Q: What is the target, and how does the starting design sit on it?

The target, a SpoVG family protein from unclassified Candidatus Peregrinibacteria: MTDFQISDVRIIPVHPNGGLVAFASCIINRKLYLSSIAIHKKLDGSGLRLTYPTKKGSGKDFTIFHPLEPSLSKTMEEAVFAEYQRLYD

The starting nanobody: QVQLVESGGGLVQAGGSLRLSCAASGFTVSGQSAYWYRQAPGKEREWVAAIKGRSGRTRYADSVKGRFTISRDNAKNTVYLQMNSLKPEDTAVYYCNVLVTEGKGTVNGYWGQGTQVTVSA

Predicted structure:
């Protein structure tokens, strides 16, 4: 039984700034294009993490989108990190 | 045809042990990240254990550390969850999830049907 497919990952590297190293885009289930996903190196050097785009609200930031299910979050991480490492490691 | 089939669930008394199996067909588990999740009635599905890609590094939720062990047998194309010192709080349907990398920038997630684990006091 298939849960999620992540495909068409594209990586746009940036000049490092505070751990931010790149942005990513991808397609979920061949139907939903997402972009502006930030790739960070963890401060302790233990790997990479993703953050999702935000906008400013009254007194705090809100995500424009983020995965709700842990399995989707993990699938997105696997795809994005594998592609980043393939290109830049 | 890709398939994951869990087995090994059942009724066990508190303090007992069970070994869950997740047999894969249609792809190989070697080198793939695999996860166990569980879902108790009325609760959201929660992550339990992971075995990562080629490294084989394992991670566990705090609630199961020291009691559960995830492993992979590449010859049998099977992922396992050894569950020891079971508690009534471990009662749930347990699901296997495997992330299969199929090329540049493409990953597919697959689930099994789940296997019920019931731990009686």
């Amino acid at each position: 039984m298939t849960d999620f497919q992540i495909s068409d990952v594209r990586i746009i590297p940036v000049h490092p700034n505070g751990g931010l190293v790149a942005f990513a885009s991808c397609i979920i289930n061949r139907k939903l294009y997402l972009s502006s996903i930030a790739i960070h190196k963890k401060l302790d050097g233990s790997g990479l993490r993703l953050t999702y785009p935000t906008k400013k609200g009254s007194g705090k930031d809100f995500t424009i989108f983020h995965p709700l299910e842990p399995s989707l979050s993990k699938t997105m991480e696997e795809a994005v990190f594998a592609e980043y490492q393939r290109l830049y490691d | 045809q890709v398939q994951l089939v869990e087995s090994g669930g059942g009724l066990v008394q508190a303090g007992g042990s069970l070994r869950l199996s997740c047999a894969a067909s249609g792809f190989t588990v070697s080198g793939q990240s695999a996860y166990w999740y569980r879902q108790a009635p009325g609760k959201e599905r929660e992550w339990v254990a992971a075995i990562k890609g080629r490294s084989g590094r394992t991670r566990y939720a705090d609630s199961v550390k020291g009691r559960f062990t995830i492993s992979r047998d590449n010859a049998k194309n099977t992922v396992y969850l050894q569950m020891n010192s079971l508690k009534p709080e471990d009662t749930a349907v347990y699901y296997c999830n495997v992330l299969v990398t199929e090329g540049k920038g493409t990953v597919n997630g697959y689930w099994g049907q789940g296997t019920q684990v019931t731990v009686s006091a």

A: The nanobody's CDR3 runs along a target strand, pairing backbone to backbone from Gly105 to Trp111. Its Leu99 and Val107 lie against the neighbouring target helix, which CDR1 also reaches. Numbering is sequential along each chain, and residues are the nanobody's unless assigned to the target. All structures and binding outcomes here are computed, not measured.

Q: With that design as the reference, what does L99Q/T101N/V107I do? Leu99 packs against target Lys74, Thr75 and Glu78, and Thr101 grazes Glu78. Val107 pairs with target Ile6 and contacts Thr75, Glu78 and Ala79.

A: It is predicted to weaken binding greatly, and no reliable pose emerges. Altering two hydrophobic contacts with the helix may be responsible, but the swaps cannot be separated.

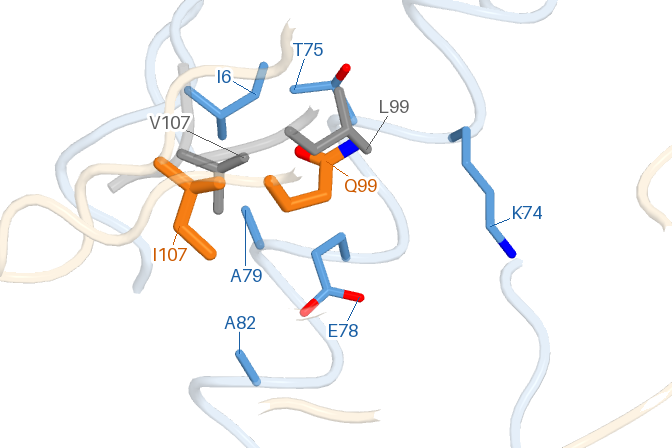
V107I and L99Q near target Ile6, Lys74, Thr75 and Glu78, with old side chains gray, new ones orange and target residues blue. Here and below, any dashes link polar atoms that lie close in one sampled model; a bond that most other predictions lack is treated as absent in the text.

Q: What about N97L/G105Y/Y110I? Asn97 brushes target Ser71, Gly105 hydrogen-bonds through its backbone to target Asp8 and Glu83, and Tyr110 rests on target Thr2.

A: This ranks far lower, with its placement uncertain. A ring may not fit where glycine lies so close to the target, though either other swap could contribute.

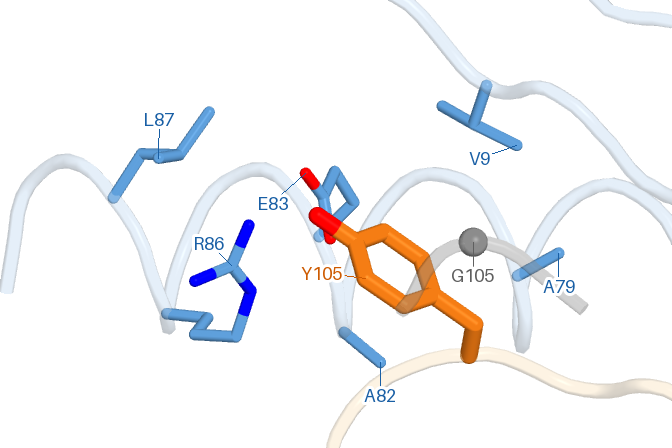
G105Y laid onto the reference pose, near target Val9, Glu83 and Arg86.

Q: And L99K alone, changing the leucine against target Lys74, Thr75 and Glu78?

A: Predicted binding is reduced, and the pose is unresolved. Although lysine could pair with target Glu78, leucine probably fits better against the nonpolar parts of these side chains.

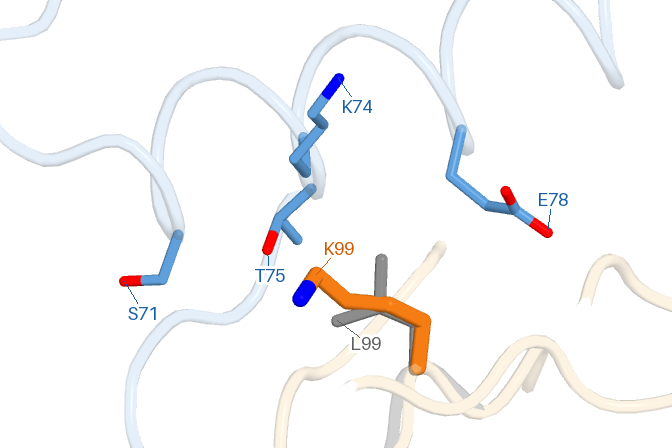
L99K laid onto the reference pose, beside target Lys74, Thr75 and Glu78.

Q: How does T106N/V107Y/G109S fare? Thr106 contacts target Gln5 and Ser7, Val107 bridges the target's strand and helix, and Gly109 pairs with target Asp3 and Phe4.

A: The modelled interaction gets much stronger, making this the reference. Tyr107 keeps the backbone bond to target Ile6, packs against Val9, Ala79, Ala82 and Glu83, and hydrogen-bonds to Glu83's side chain and backbone. Asn106 bonds to the backbone of target Asp8. Ser109 stays paired with target Phe4 and adds a bond to Thr75.

The pose shifts too: Ser33 loses its hydrogen bond to target Glu78, while Tyr37 gains one. Fuller packing and new bonds between strand and helix plausibly explain the gain, though no swap can take sole credit.

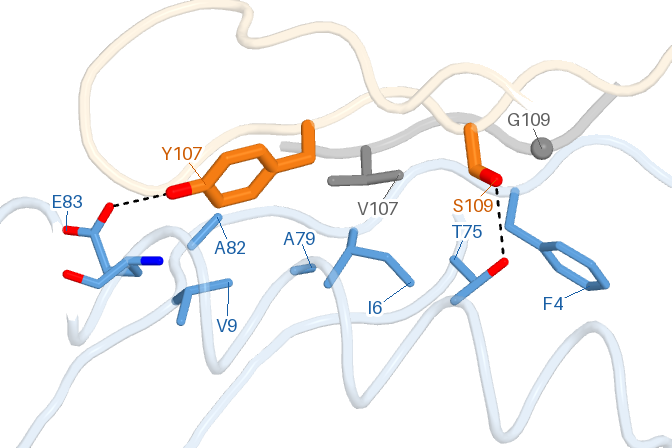
V107Y and G109S among target Phe4, Ile6, Val9, Thr75 and Glu83.

Q: Thr101 now has no steady contact with the target. What happens with T101Y?

A: It is expected to hurt badly. No dependable pose is found, and the contacts do not explain why.

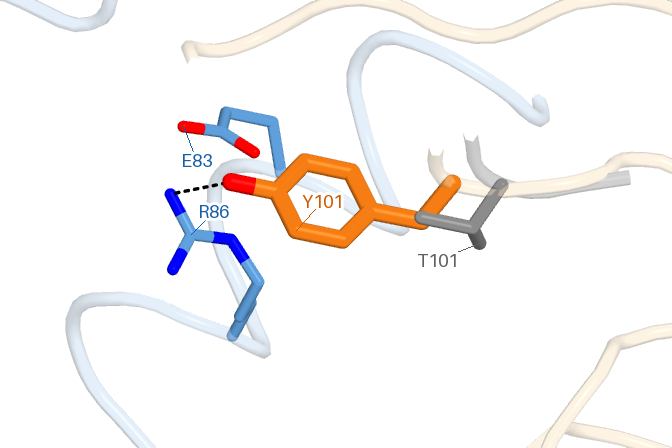
T101Y near target Glu83 and Arg86.

Q: What about Y35F/K52P/L99V? Tyr35 and Leu99 both lean on target Glu78, while Lys52 just reaches target Gln85.

A: Predicted binding drops sharply, with no settled pose. Valine's shorter reach, the missing hydroxyl or proline's constraint on CDR2 could each matter.

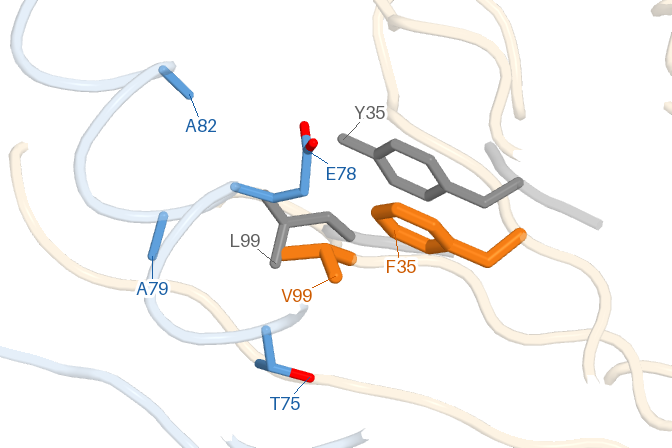
L99V and Y35F near target Thr75, Glu78 and Ala79.

Q: And Y35P/L99M/N108R? Besides the two residues on target Glu78, this changes Asn108, which skims target Phe4 and Gln5.

A: The variant ranks much lower. Met99 packs against target Glu78 and Ala79, and Arg108 hydrogen-bonds to target Gln5, but Pro35 hardly reaches Glu78. Losing the ring and putting proline into a nanobody strand may outweigh the added contacts.

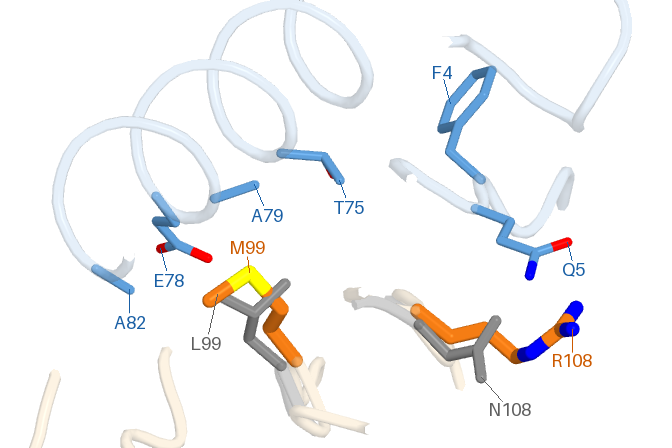
L99M and N108R with target Phe4, Gln5, Glu78 and Ala79.

Q: Ser109 pairs with target Phe4 and hydrogen-bonds to target Thr75. What does S109D do?

A: It is predicted to weaken binding severely, leaving the pose in doubt. This spot probably suits a small neutral side chain better than a charge that is costly to bury.

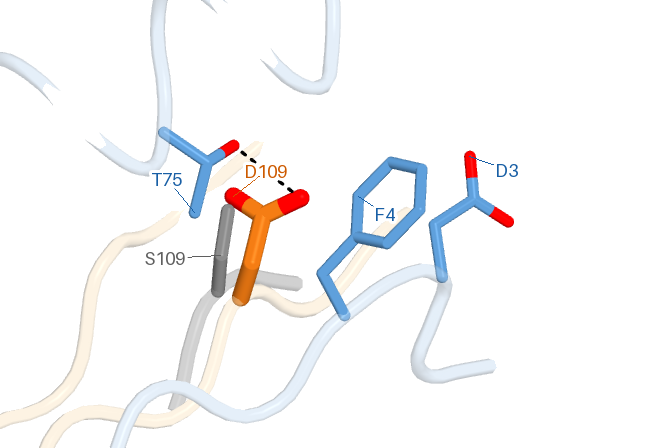
S109D beside target Asp3, Phe4 and Thr75.

Q: What of G105F? The glycine's backbone now bonds to target Asp8, Val9 and Glu83.

A: The modelled interaction gets far weaker, and no clear pose forms. The lone swap suggests that this backbone pairing needs glycine's small size or flexibility.

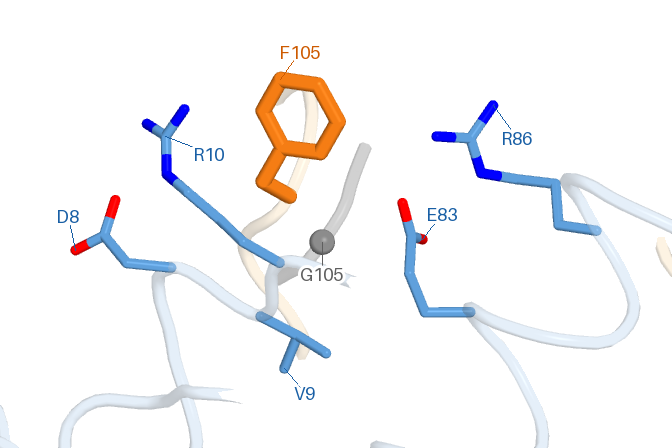
G105F near target Asp8, Val9, Glu83 and Arg86.

Q: Asn97 makes only glancing contact with target Glu78. How does N97D compare?

A: Predicted binding is improved, and the swap joins the reference. Asp97 sits near the like charge of target Glu78, which would normally be unfavorable. Trp111 gains packing on target Phe4 and loses a backbone bond to Asp3. The benefit may be indirect, as the contacts do not clearly account for it.

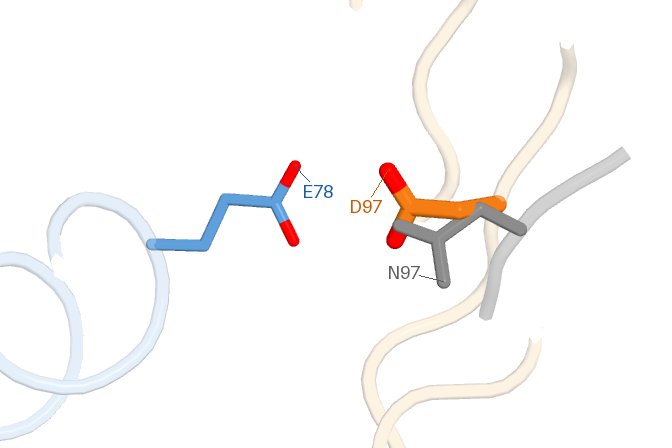
N97D beside target Glu78.

Q: What about Y35K/K52E/Y107W? Tyr35 rests on target Glu78, Lys52 grazes target Gln85, and Tyr107 lies between the target's strand and helix, bonded to Glu83.

A: Together they are expected to hurt greatly, and the pose is uncertain. Tryptophan is bulkier and lacks tyrosine's hydroxyl, but the two charge changes cloud the cause.

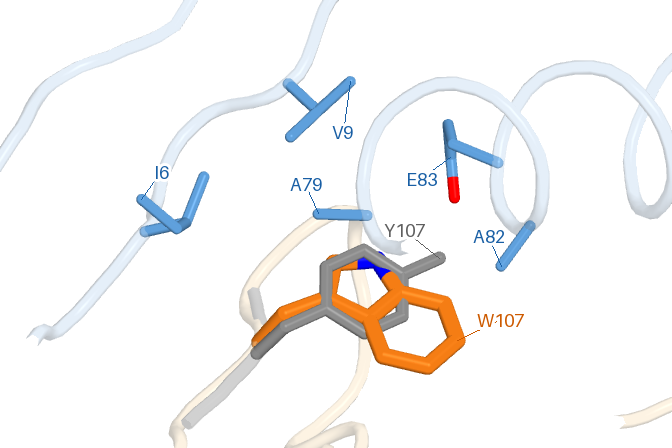
Y107W among target Ile6, Val9, Ala79, Ala82 and Glu83.

Q: And Y107F/N108S/Y110V? Tyr107 bonds to target Glu83, Asn108 brushes target Phe4 and Gln5, and Tyr110 now packs on target Asp3.

A: This ranks far below the reference, without a trustworthy pose. Phenylalanine cannot make the hydroxyl's bonds, a plausible cost that is not isolated here.

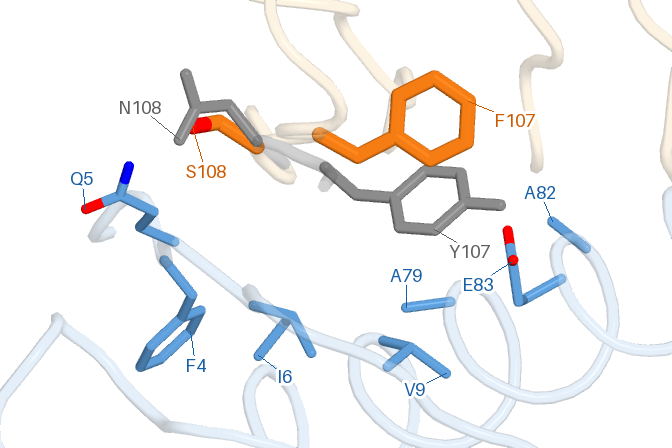
Y107F and N108S laid onto the reference pose, near target Gln5, Ile6, Val9 and Glu83.

Q: What does N108I do alone, given the asparagine's light contact with target Phe4 and Gln5?

A: Predicted binding is greatly reduced. Ile108 packs on target Gln5, but Arg45 loses its hydrogen bonds to target Ser71 and Lys74, and Trp111 comes off target Phe4. The cost seems to lie in those losses elsewhere.

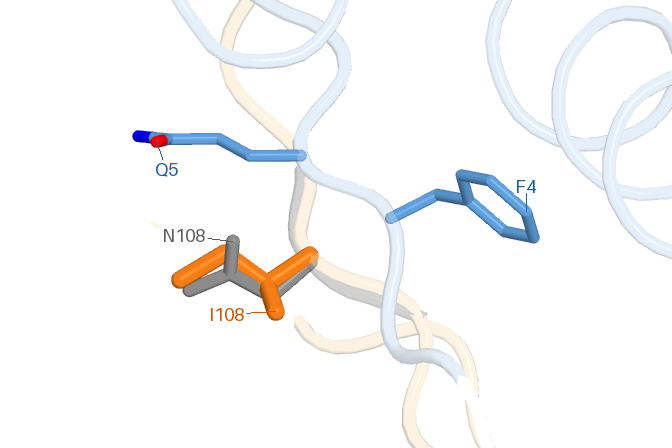
N108I beside target Phe4 and Gln5.

Q: How about K52R/D97Y/L99Y? Lys52 is at the fringe of target Gln85, Asp97 lies near target Glu78, and Leu99 packs against it.

A: The modelled interaction gets much weaker, with no reliable placement. Two new rings may crowd the target helix, although no swap is tested alone.

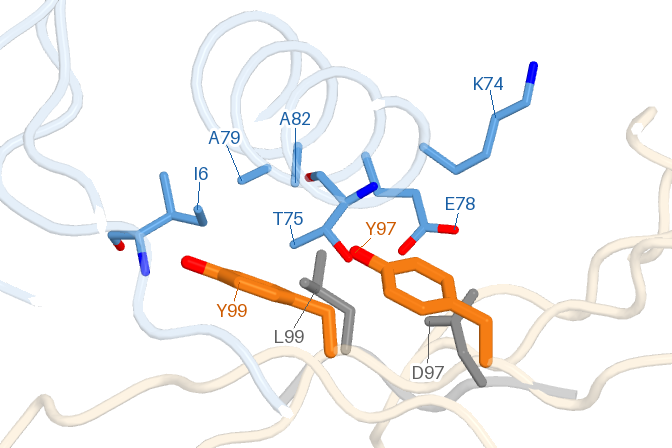
L99Y and D97Y laid onto the reference pose, near target Lys74, Thr75 and Glu78.

Q: What happens with Y107M, replacing the ring that contacts target Val9, Ala79, Ala82 and Glu83?

A: It is predicted to weaken binding heavily, and the pose is unresolved. Hydrophobicity alone seems insufficient here, since methionine offers neither the flat ring nor the hydroxyl.

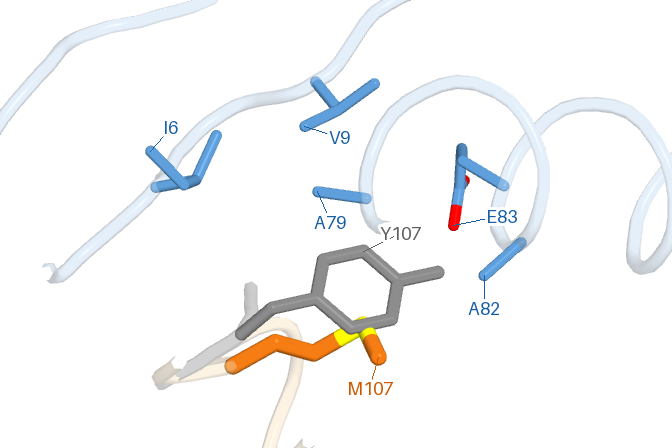
Y107M laid onto the reference pose, among target Val9, Ala79, Ala82 and Glu83.

Q: And Y35F/K104Y/Y107H? Tyr35 contacts target Glu78, Lys104 packs against the like-charged target Arg86, and Tyr107 bonds to target Glu83.

A: The combination ranks far lower and yields no convincing pose. Histidine may be too short to replace tyrosine's bonds, and any separate effect of the other swaps is hidden.

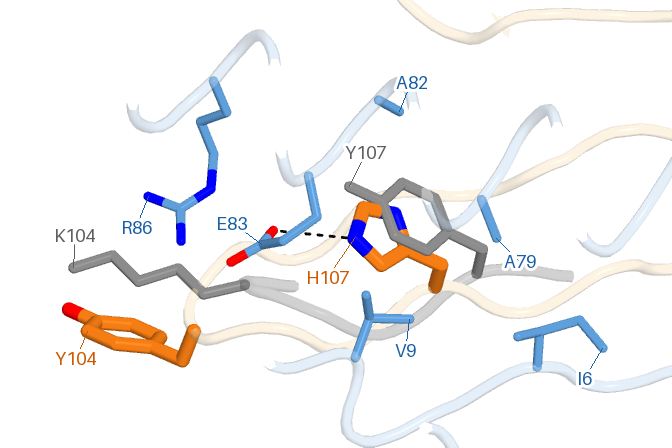
Y107H and K104Y near target Val9, Glu83 and Arg86.

Q: What about T101Y/K104P/N108I? Thr101 has no steady partner, Lys104 lies against target Arg86, and Asn108 skims target Phe4 and Gln5.

A: This is expected to help, and it becomes the reference. Tyr101 and Pro104 both pack on target Arg86, while Ile108 only grazes target Phe4 and Gln5. Proline removes a charge repulsion and may shape the loop to accommodate the tyrosine. T101Y and N108I each ranked far lower alone, so their effects appear to depend on context, but K104P is not isolated.

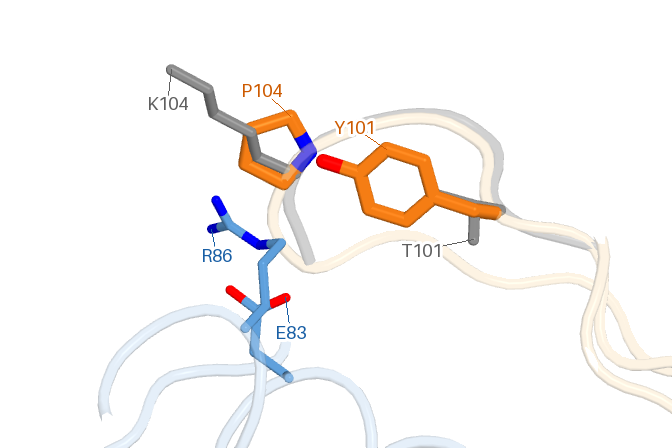
K104P and T101Y with target Glu83 and Arg86.

Q: How does P104K/Y107V/S109V fare? Pro104 rests on target Arg86, while Tyr107 and Ser109 pair with the target strand and bond to its Glu83 and Thr75, respectively.

A: Predicted binding falls steeply, with the pose in doubt. The swaps restore a positive charge near target Arg86 and remove two bonding hydroxyls, any of which could contribute.

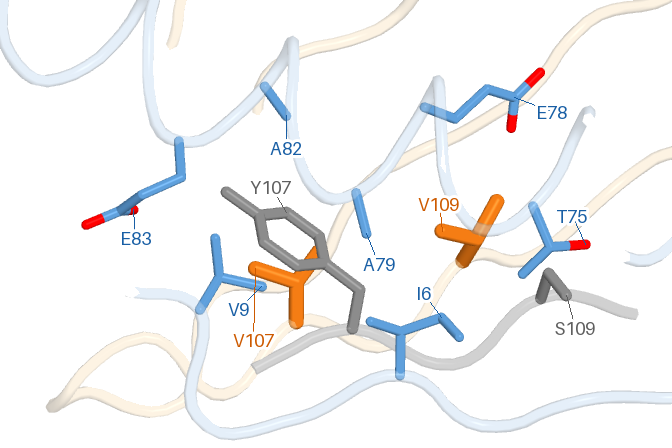
Y107V and S109V among target Ile6, Val9, Thr75 and Glu83.

Q: And Y35W/R54E/G105P? Tyr35 packs on target Glu78, Arg54 has no lasting contact, and Gly105 bonds to target Asp8, Val9 and Glu83.

A: They are expected to hurt severely, and no firm pose results. Proline lacks a backbone NH and would probably disrupt Gly105's bonding, though the other swaps may share the blame.

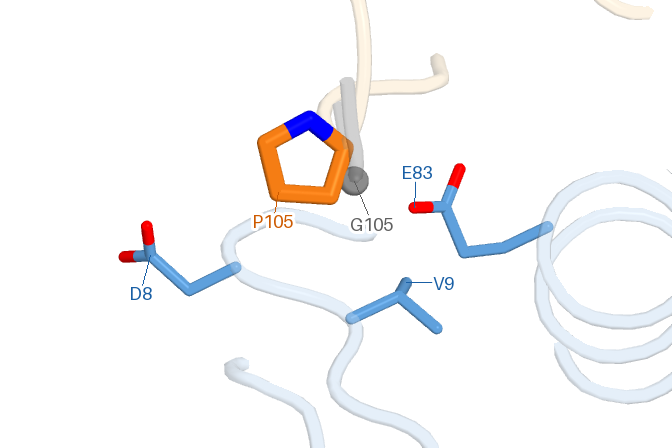
G105P near target Asp8, Val9 and Glu83.

Q: Which design ranks highest overall?

A: The one carrying N97D/T101Y/K104P/T106N/V107Y/N108I/G109S. It ranks far higher than the start, and its interface is predicted with confidence.

Its sequence: QVQLVESGGGLVQAGGSLRLSCAASGFTVSGQSAYWYRQAPGKEREWVAAIKGRSGRTRYADSVKGRFTISRDNAKNTVYLQMNSLKPEDTAVYYCDVLVYEGPGNYISYWGQGTQVTVSA

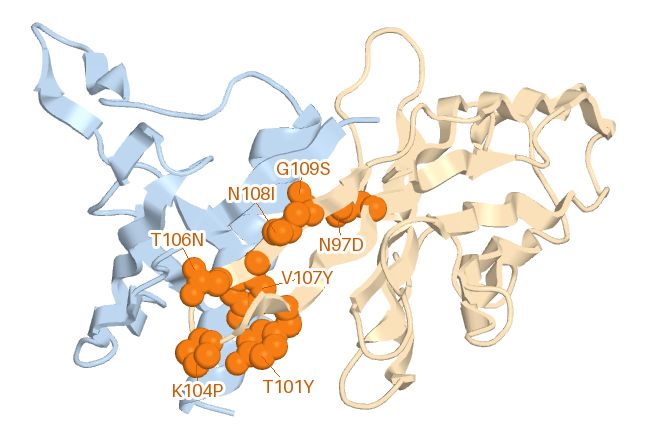
The whole final complex, with the target pale blue, the nanobody pale orange and side chains that differ from the start as orange spheres.

Q: What does this target want from a binder?

A: The predictions favor a CDR3 that pairs with the target strand while its side chains grip the adjacent helix. That means glycine at 105, tyrosine at 107 to pack between them and bond to target Glu83, and a small neutral serine at 109 for target Thr75. Asn106 and Trp111 extend the hold along the strand.

Leu99, Tyr35 and Tyr37 cover target Glu78, with Asp97 favored nearby for unclear reasons. Target Arg86 suits the uncharged Pro104 and Tyr101, favored as a set with Ile108.

The predictions argue against bulk at 105, lysine at 99, aspartate at 109 and replacing Tyr107. Changes to Tyr35 also rank lower, though they always come with other swaps.